The target is a bacterial toxin of the RelE/ParE family, from a type II toxin-antitoxin system, and our binder is a nanobody.

Target sequence: MHFKDSKAQLFWLSLGSKQGLYPGIARILMRKLRMLDAARQLYDLREPPGNKFKALHGDRRGQFSIRVNAQYRICFNWSEEGARNIEVLDYHH

Starting nanobody: QVQLQESGGGLVQPGGSLRLSCAASGSISSFNILGWYRQPPGKQREWVATILSDGSTYYADSVKGRFAISRDNAKNTVYLQMNDLKPEDTAVYYCNARAPRTESWGQGTQVTVSS

A model of the two together, with the target as the first chain:
Amino acid sequence: MHFKDSKAQLFWLSLGSKQGLYPGIARILMRKLRMLDAARQLYDLREPPGNKFKALHGDRRGQFSIRVNAQYRICFNWSEEGARNIEVLDYHH
Amino acid sequence: QVQLQESGGGLVQPGGSLRLSCAASGSISSFNILGWYRQPPGKQREWVATILSDGSTYYADSVKGRFAISRDNAKNTVYLQMNDLKPEDTAVYYCNARAPRTESWGQGTQVTVSS
């Protein structure tokens, strides 16, 4: 996986042990990142439905996202090598 | 499945040095992420250091400047050089190897830093 977000990269490299980087969401964020790493094709991420998988628009056209919780989503591009330009974003709704 | 086996642990005085080795039963070049973790007595396992396939290295703040991770692909071995050891470095040290959908852990080696 390739990260644009260096905080998310450090969290991933530490196997989620740096919980202070993402207070209150470290366990669910690590689970979602493992789903991204395991996906063989983009549309694998439609399952489970709680991912709320969607294509983004506007300035993020060509990107996708999955839900972490009510406040956070993971945004990324998709390539032959899997998820790229991964960011963990604060996202209302 | 690649099996990992740590060695080089032992008892050392504060300020001393140890070099840990992690021997793999197969090629380590197929793993994107190689790392060292430790479990202090009575505490959760914590991250120590990571080396990526491109040679980039990352360290926990508590060990930065004292520890160095390296790899030798020809020997299928990962190393952790530990210098200026402190009592708080006392732990079981584990190596870990990751690739997409694949993760292997070693059995651990005890490091004890005591006067």
């Amino acid at each position: 996986m390739h990260f644009k977000d260096s905080k998310a990269q450090l969290f991933w490299l530490s196997l989620g042990s740096k919980q202070g980087l993402y207070p209150g969401i470290a366990r669910i964020l690590m689970r979602k990142l493992r789903m991204l790493d395991a996906a063989r094709q983009l549309y694998d991420l439609r399952e489970p439905p709680g991912n709320k998988f969607k294509a983004l628009h506007g300035d993020r056209r060509g990107q996708f996202s999955i839900r972490v919780n009510a406040q956070y989503r993971i945004c990324f591009n998709w390539s032959e090598e899997g998820a790229r330009n991964i960011e963990v974003l604060d996202y209302h709704h | 499945q690649v099996q990992l086996q740590e060695s080089g642990g032992g008892l050392v005085q504060p300020g001393g040095s140890l070099r840990l080795s992690c021997a793999a039963s197969g090629s380590i070049s197929s793993f994107n992420i190689l790392g060292w973790y430790r479990q202090p007595p009575g505490k959760q396992r914590e991250w120590v250091a990571t080396i990526l396939s491109d040679g980039s290295t990352y360290y926990a703040d508590s060990v930065k400047g004292r520890f160095a991770i390296s790899r030798d692909n020809a020997k299928n071995t990962v190393y952790l050089q530990m210098n200026d050891l402190k009592p708080e470095d006392t732990a079981v040290y584990y190596c870990n190897a990751r690739a997409p959908r694949t993760e292997s852990w070693g059995q651990g080696t005890q490091v004890t830093v005591s006067s």

Numbering runs sequentially along each chain, with no antibody scheme. The site spans the toxin's helical stretch from Q9 to S14, the loop holding L15 and K18, and a second patch around R34, D37, A38 and R40. At the start, the nanobody's I33 and Y58 rest against toxin L13, while its framework residues Y37, W47 and W105 cover the toxin from L10 to K18. CDR3 reaches both regions.

Every structure and outcome here comes from computation, and none from experiment. Each round mutates the best design so far, the incumbent.

## Round 1: T50I, L52M, R98M

Together, these mutations are predicted to be severely damaging. In the incumbent, CDR2 residues T50 and L52 only graze toxin L13, while R98 in CDR3 hydrogen-bonds to the backbone of toxin W12 and L13 and leans on L15. Methionine cannot replace those bonds, which may matter, but the variant has no reliable pose to inspect.

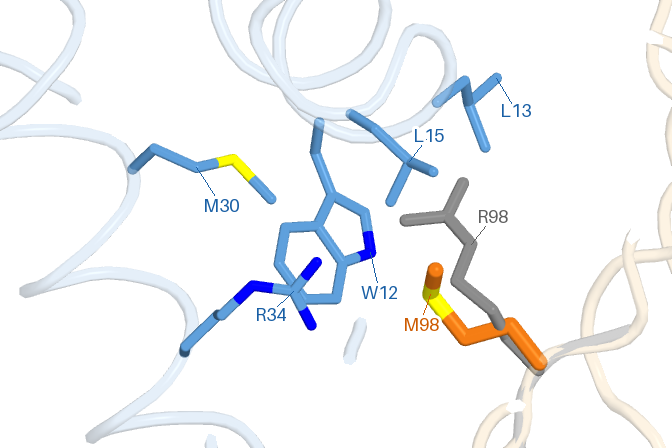
R98M overlaid on the earlier pose near toxin W12, L13 and L15, with the old side chain gray, the new one orange and the target blue. In every panel, a dashed line is a polar contact in that particular model; the text follows the consensus of the predictions, so the two can differ.

## Round 2: R98E

With R98E alone, the nanobody is predicted to bind far worse, and its placement becomes uncertain. Glutamate cannot donate arginine's hydrogen bonds, and it probably brings negative charge close to backbone carbonyls and toxin D37.

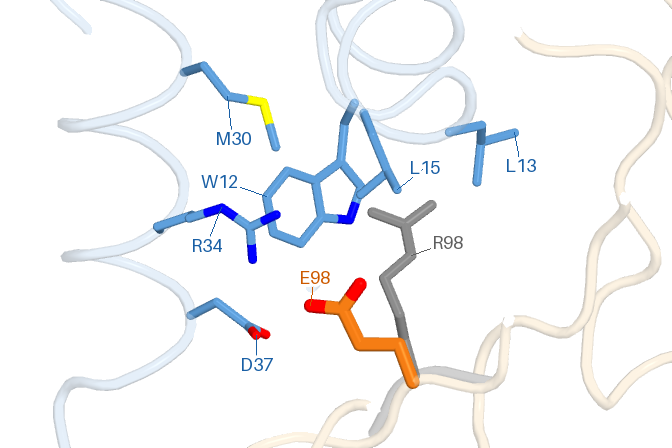
R98E overlaid on the earlier pose near toxin W12, L13 and D37.

## Round 3: T50L, R98I, P100K

This trio is predicted to be very damaging, leaving no dependable pose. Isoleucine removes the hydrogen-bonding group at 98, leucine enlarges position 50, and lysine replaces a rigid CDR3 proline that brushes toxin D37. We cannot separate their effects.

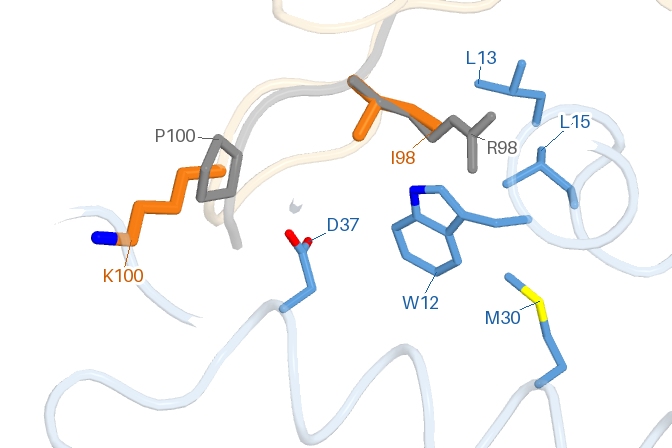
R98I and P100K overlaid on the earlier pose near toxin W12, L15 and D37.

## Round 4: Y58I, N96K

Predicted binding is much worse with this pair. CDR2 loses the ring that lies against toxin L13, and CDR3 gains a charge where N96 skims the hydrophobic toxin L15. Either could be responsible, and the model offers no trustworthy arrangement.

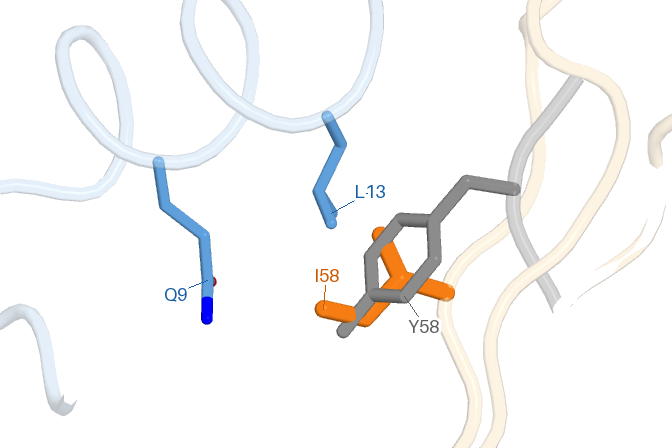
Y58I beside toxin Q9 and L13.

## Round 5: Y58W, E103D

These conservative mutations are predicted to be damaging. Tryptophan is bulkier than the tyrosine against toxin L13, and aspartate shortens the CDR3 side chain that forms a salt bridge with toxin R34. Size and reach may matter, though the pose is too uncertain to tell.

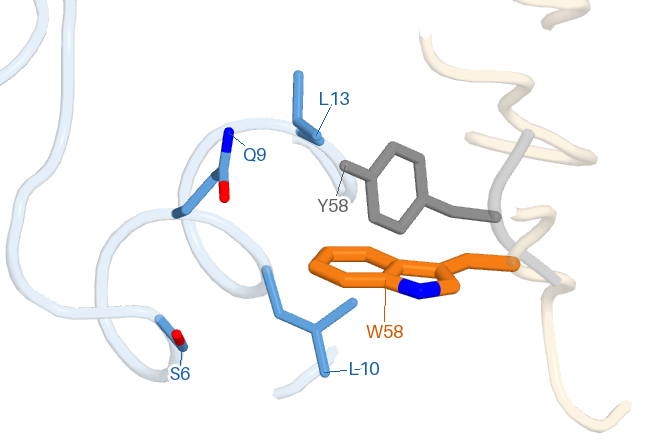
Y58W beside toxin Q9, L10 and L13.

## Round 6: I28L

I28L is predicted to be tolerated, with no real change. Neither side chain at this CDR1 position keeps contact with the toxin, which presumably explains the indifference. The incumbent stays.

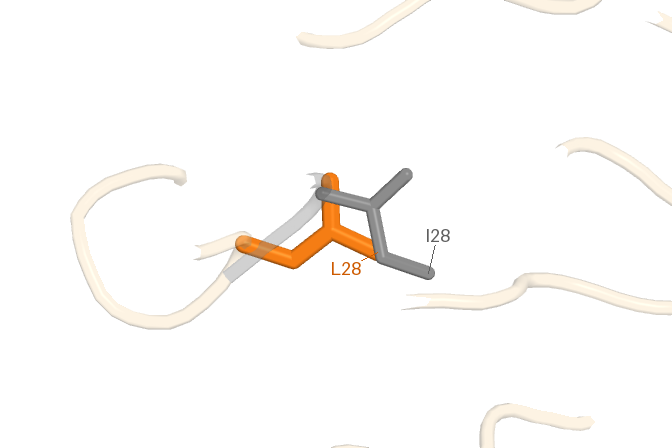
I28L, with no toxin residue close enough to draw.

## Round 7: I33V, E103L

The nanobody is predicted to bind about as well with these two. Valine in CDR1 still meets toxin L13, but leucine gives up the salt bridge to toxin R34. The pose shifts: binder Y58 moves from toxin L13 to L10, and binder R98 loses its backbone bonds. These polar contacts therefore seem dispensable in the altered pose. We still keep the starting design.

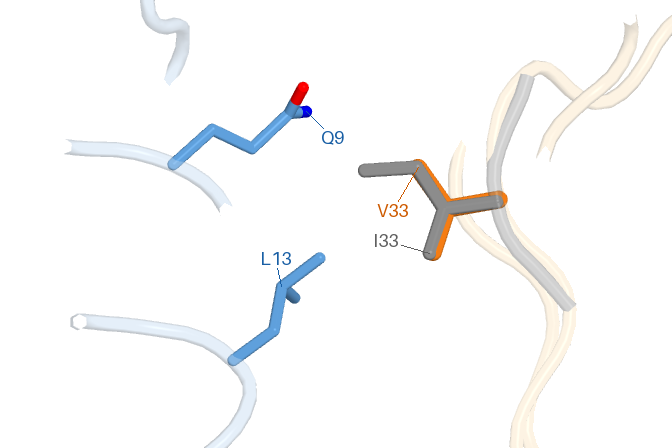
I33V near toxin Q9 and L13, with the old binder laid onto the new pose.

## Round 8: I28F, A99G, E103I

This combination is predicted to be strongly damaging, and no pose is convincing. The salt bridge to toxin R34 is no longer possible, but round 7 survives that loss. Glycine might loosen CDR3 where A99 grazes toxin D37, though the contacts single out no cause.

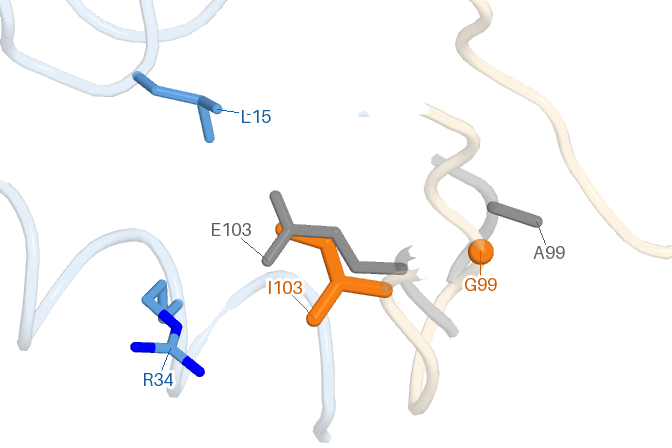
E103I and A99G with toxin L15 and R34.

## Round 9: L52V, D54T

These CDR2 mutations are predicted to be advantageous. Position 52 still only brushes toxin L13, and 54 stays clear of the toxin. The gain appears next door, where binder T50 now nestles against toxin L13 and hydrogen-bonds to its backbone. Perhaps one or both mutations let the loop sit closer. This becomes the incumbent.

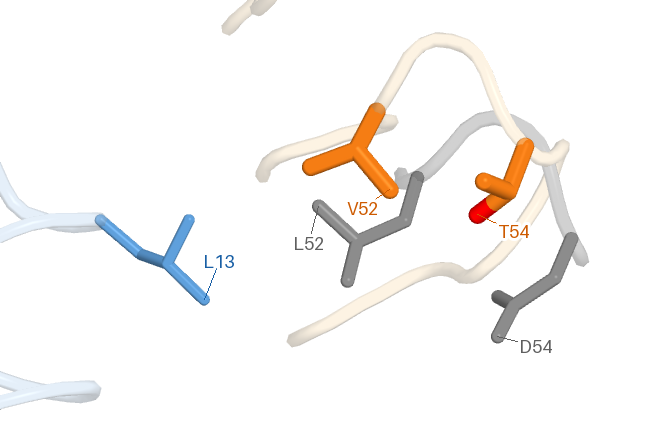
L52V and D54T near toxin L13.

## Round 10: V52M, Y58R, R98N

This variant is predicted to bind far worse and has no settled pose. A charged chain replaces the ring against toxin L13, position 52 grows, and asparagine may be too short to reach the toxin backbone as R98 does. The blame cannot be assigned.

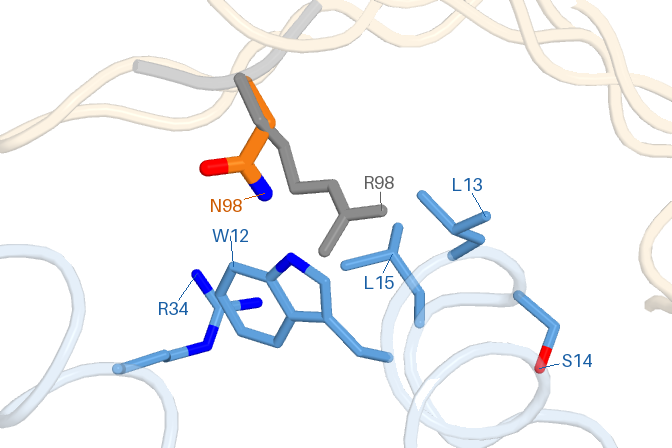
R98N overlaid on the earlier pose near toxin W12, L13 and L15.

## Round 11: R98Y

R98Y is predicted to be highly advantageous. Arginine's bonds to the backbone of toxin W12 and L13 disappear. Instead, the tyrosine lies against toxin W12, L15 and R34 and hydrogen-bonds to D37. A broad ring with a polar tip seems well suited to a largely nonpolar surface edged by an acid.

Binder Y37 also gains a bond to the backbone of toxin S14. Binder Y37 and W105 lose their packing with toxin L15, and binder R101 with toxin A38, yet the trade is favorable and we carry Y98 forward.

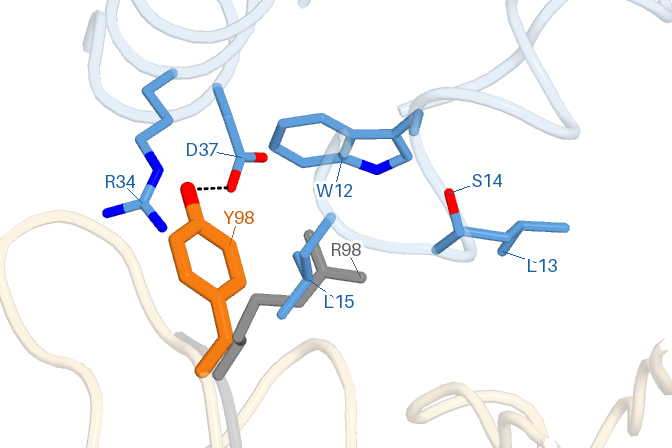
R98Y among toxin W12, L15, R34 and D37.

## Round 12: N32T, I33L, V52R

With all three, the nanobody is predicted to bind better. Arginine reaches much farther than valine, lying along toxin L13 and hydrogen-bonding to the backbone of toxin M1. Position 32 loses its faint contact with toxin D37. Position 33, which by now touches toxin W12 and L15, keeps only W12, while binder Y37 regains L15. R52 is a plausible contributor, but it is not tested alone. All three join the incumbent.

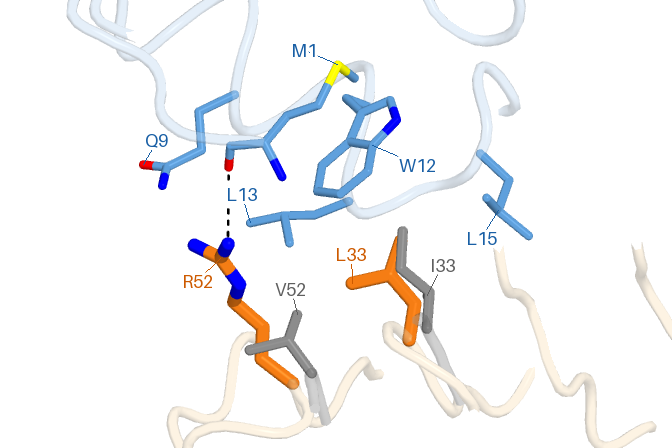
I33L and V52R near toxin M1, W12 and L13.

## Round 13: L33N, T50P

Here the prediction is severely damaging, with no credible pose. Asparagine puts a polar group where leucine meets toxin W12. Proline removes the hydroxyl suited to bonding with the toxin's L13 backbone and may distort the binder's strand. Either could account for the result.

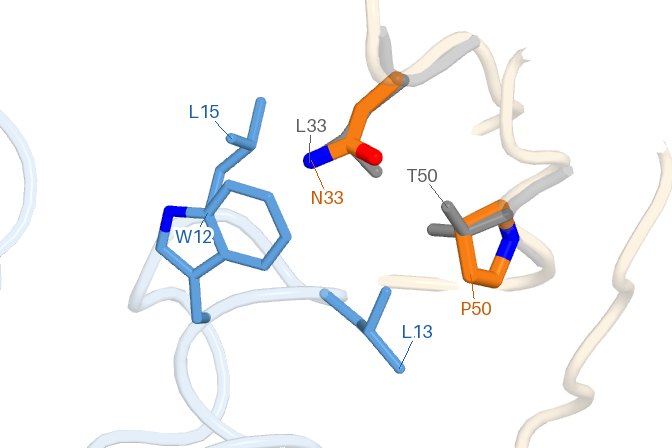
L33N and T50P overlaid on the earlier pose near toxin W12, L13 and L15.

## Round 14: T32N, Y98R, E103M

This set is predicted to bind much worse. N32 again grazes toxin D37, and R98 recovers its old backbone bonds, but tyrosine's contacts with toxin R34 and D37 are gone. M103 trades the salt bridge for contact with toxin L15. Binder Y37 moves its hydrogen bond from toxin S14 back to L13, and binder W47 releases toxin K18. Given round 11, losing tyrosine probably explains much of the decline.

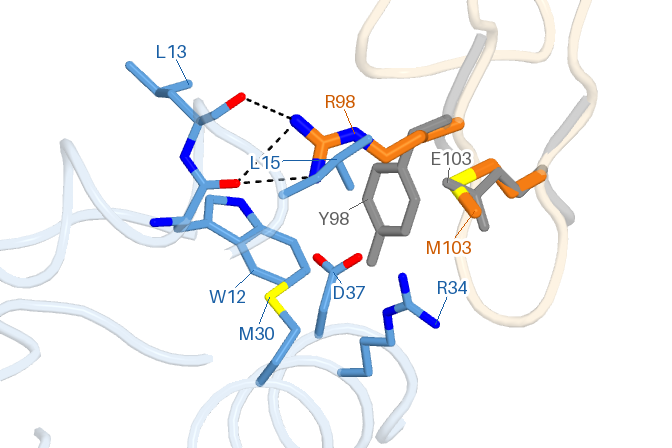
Y98R and E103M near toxin W12, L15, R34 and D37.

## Round 15: R52W, Y98R

The pair is predicted to be heavily damaging, and the pose is unresolved. Tyrosine again leaves the surface between toxin W12 and D37, while a rigid tryptophan may be unable to follow arginine's path to toxin M1.

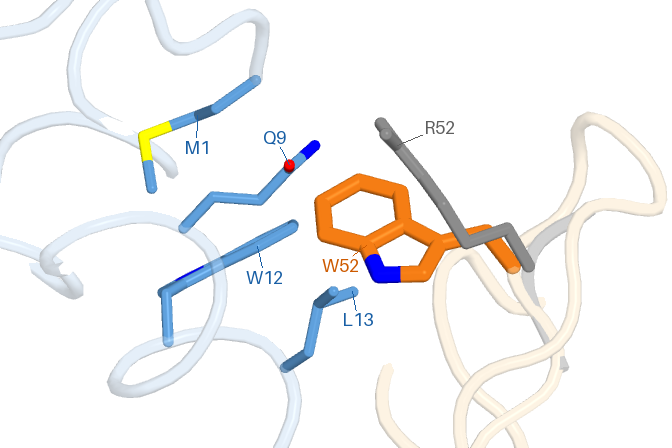
R52W overlaid on the earlier pose near toxin M1, W12 and L13.

## Round 16: R52F, Y98L

Binding is predicted to be far worse with these mutations, which give no reliable complex. Neither new side chain can hydrogen-bond to toxin M1 or D37. Hydrophobic bulk alone seems insufficient at one or both positions.

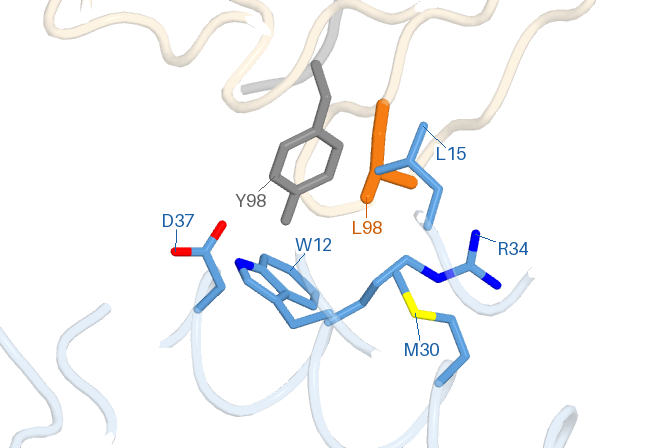
Y98L among toxin W12, L15, R34 and D37.

## Round 17: T50G, R101F

These two are predicted to be very damaging, with the placement left uncertain. Phenylalanine removes a positive charge close to toxin R40, which might look helpful. However, binder R101 also rests against that residue and hydrogen-bonds to the backbone of toxin A38. Glycine meanwhile strips away the threonine that bonds to toxin L13, so we cannot say which loss matters more.

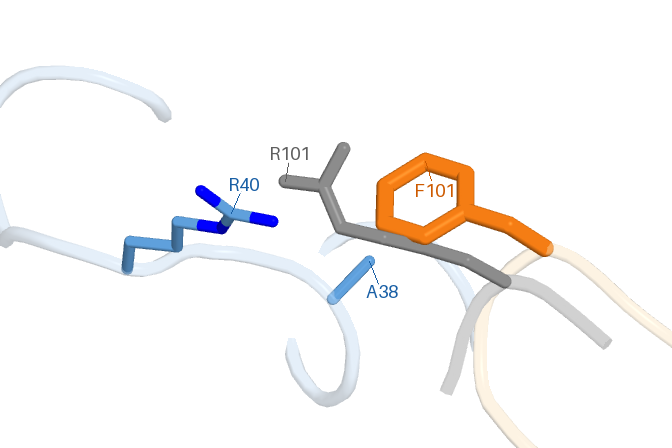
R101F beside toxin A38 and R40.

## What this target wants

The best design is the incumbent from round 12. It differs from the start by N32T, I33L, L52R, D54T and R98Y, has a confidently modelled interface, and is predicted to bind far better.

Final nanobody: QVQLQESGGGLVQPGGSLRLSCAASGSISSFTLLGWYRQPPGKQREWVATIRSTGSTYYADSVKGRFAISRDNAKNTVYLQMNDLKPEDTAVYYCNAYAPRTESWGQGTQVTVSS

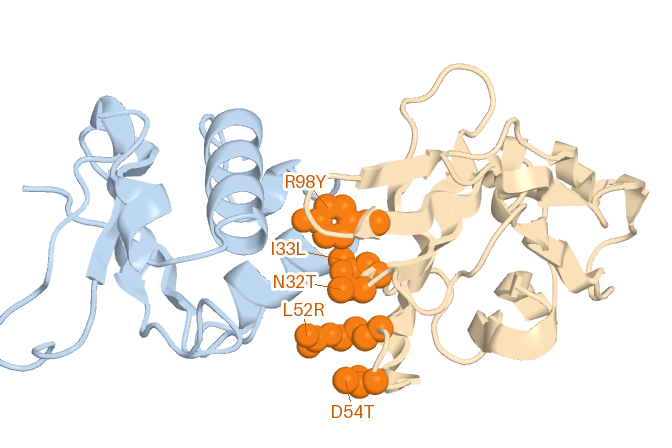
The final complex, with the toxin pale blue, the nanobody pale orange and side chains that differ from the start as orange spheres.

The predictions most clearly favor tyrosine at binder position 98, with its ring against toxin W12, L15 and R34 and its hydroxyl toward D37. Around toxin W12 and L13, they favor a hydrophobic residue at 33, a small hydrogen-bonding threonine at 50, tyrosine at 58, and a long arginine at 52 that reaches toxin M1. These preferences are less certain, because those positions only change alongside others.

Framework Y37 and W47, never varied, supply aromatic cover for toxin L10, S14, L15 and K18. Binder P100, R101 and E103 meet the patch from toxin R34 to R40, although the salt bridge from E103 can be lost in at least one setting.

The predictions argue against an acid at 98, and every combination with an aliphatic residue or asparagine there fares poorly. So do those that replace Y58, or put glycine, proline or a larger hydrophobic residue at 50. Overall, they favor side chains that both cover the toxin's nonpolar surface and reach a hydrogen-bond partner at its edge.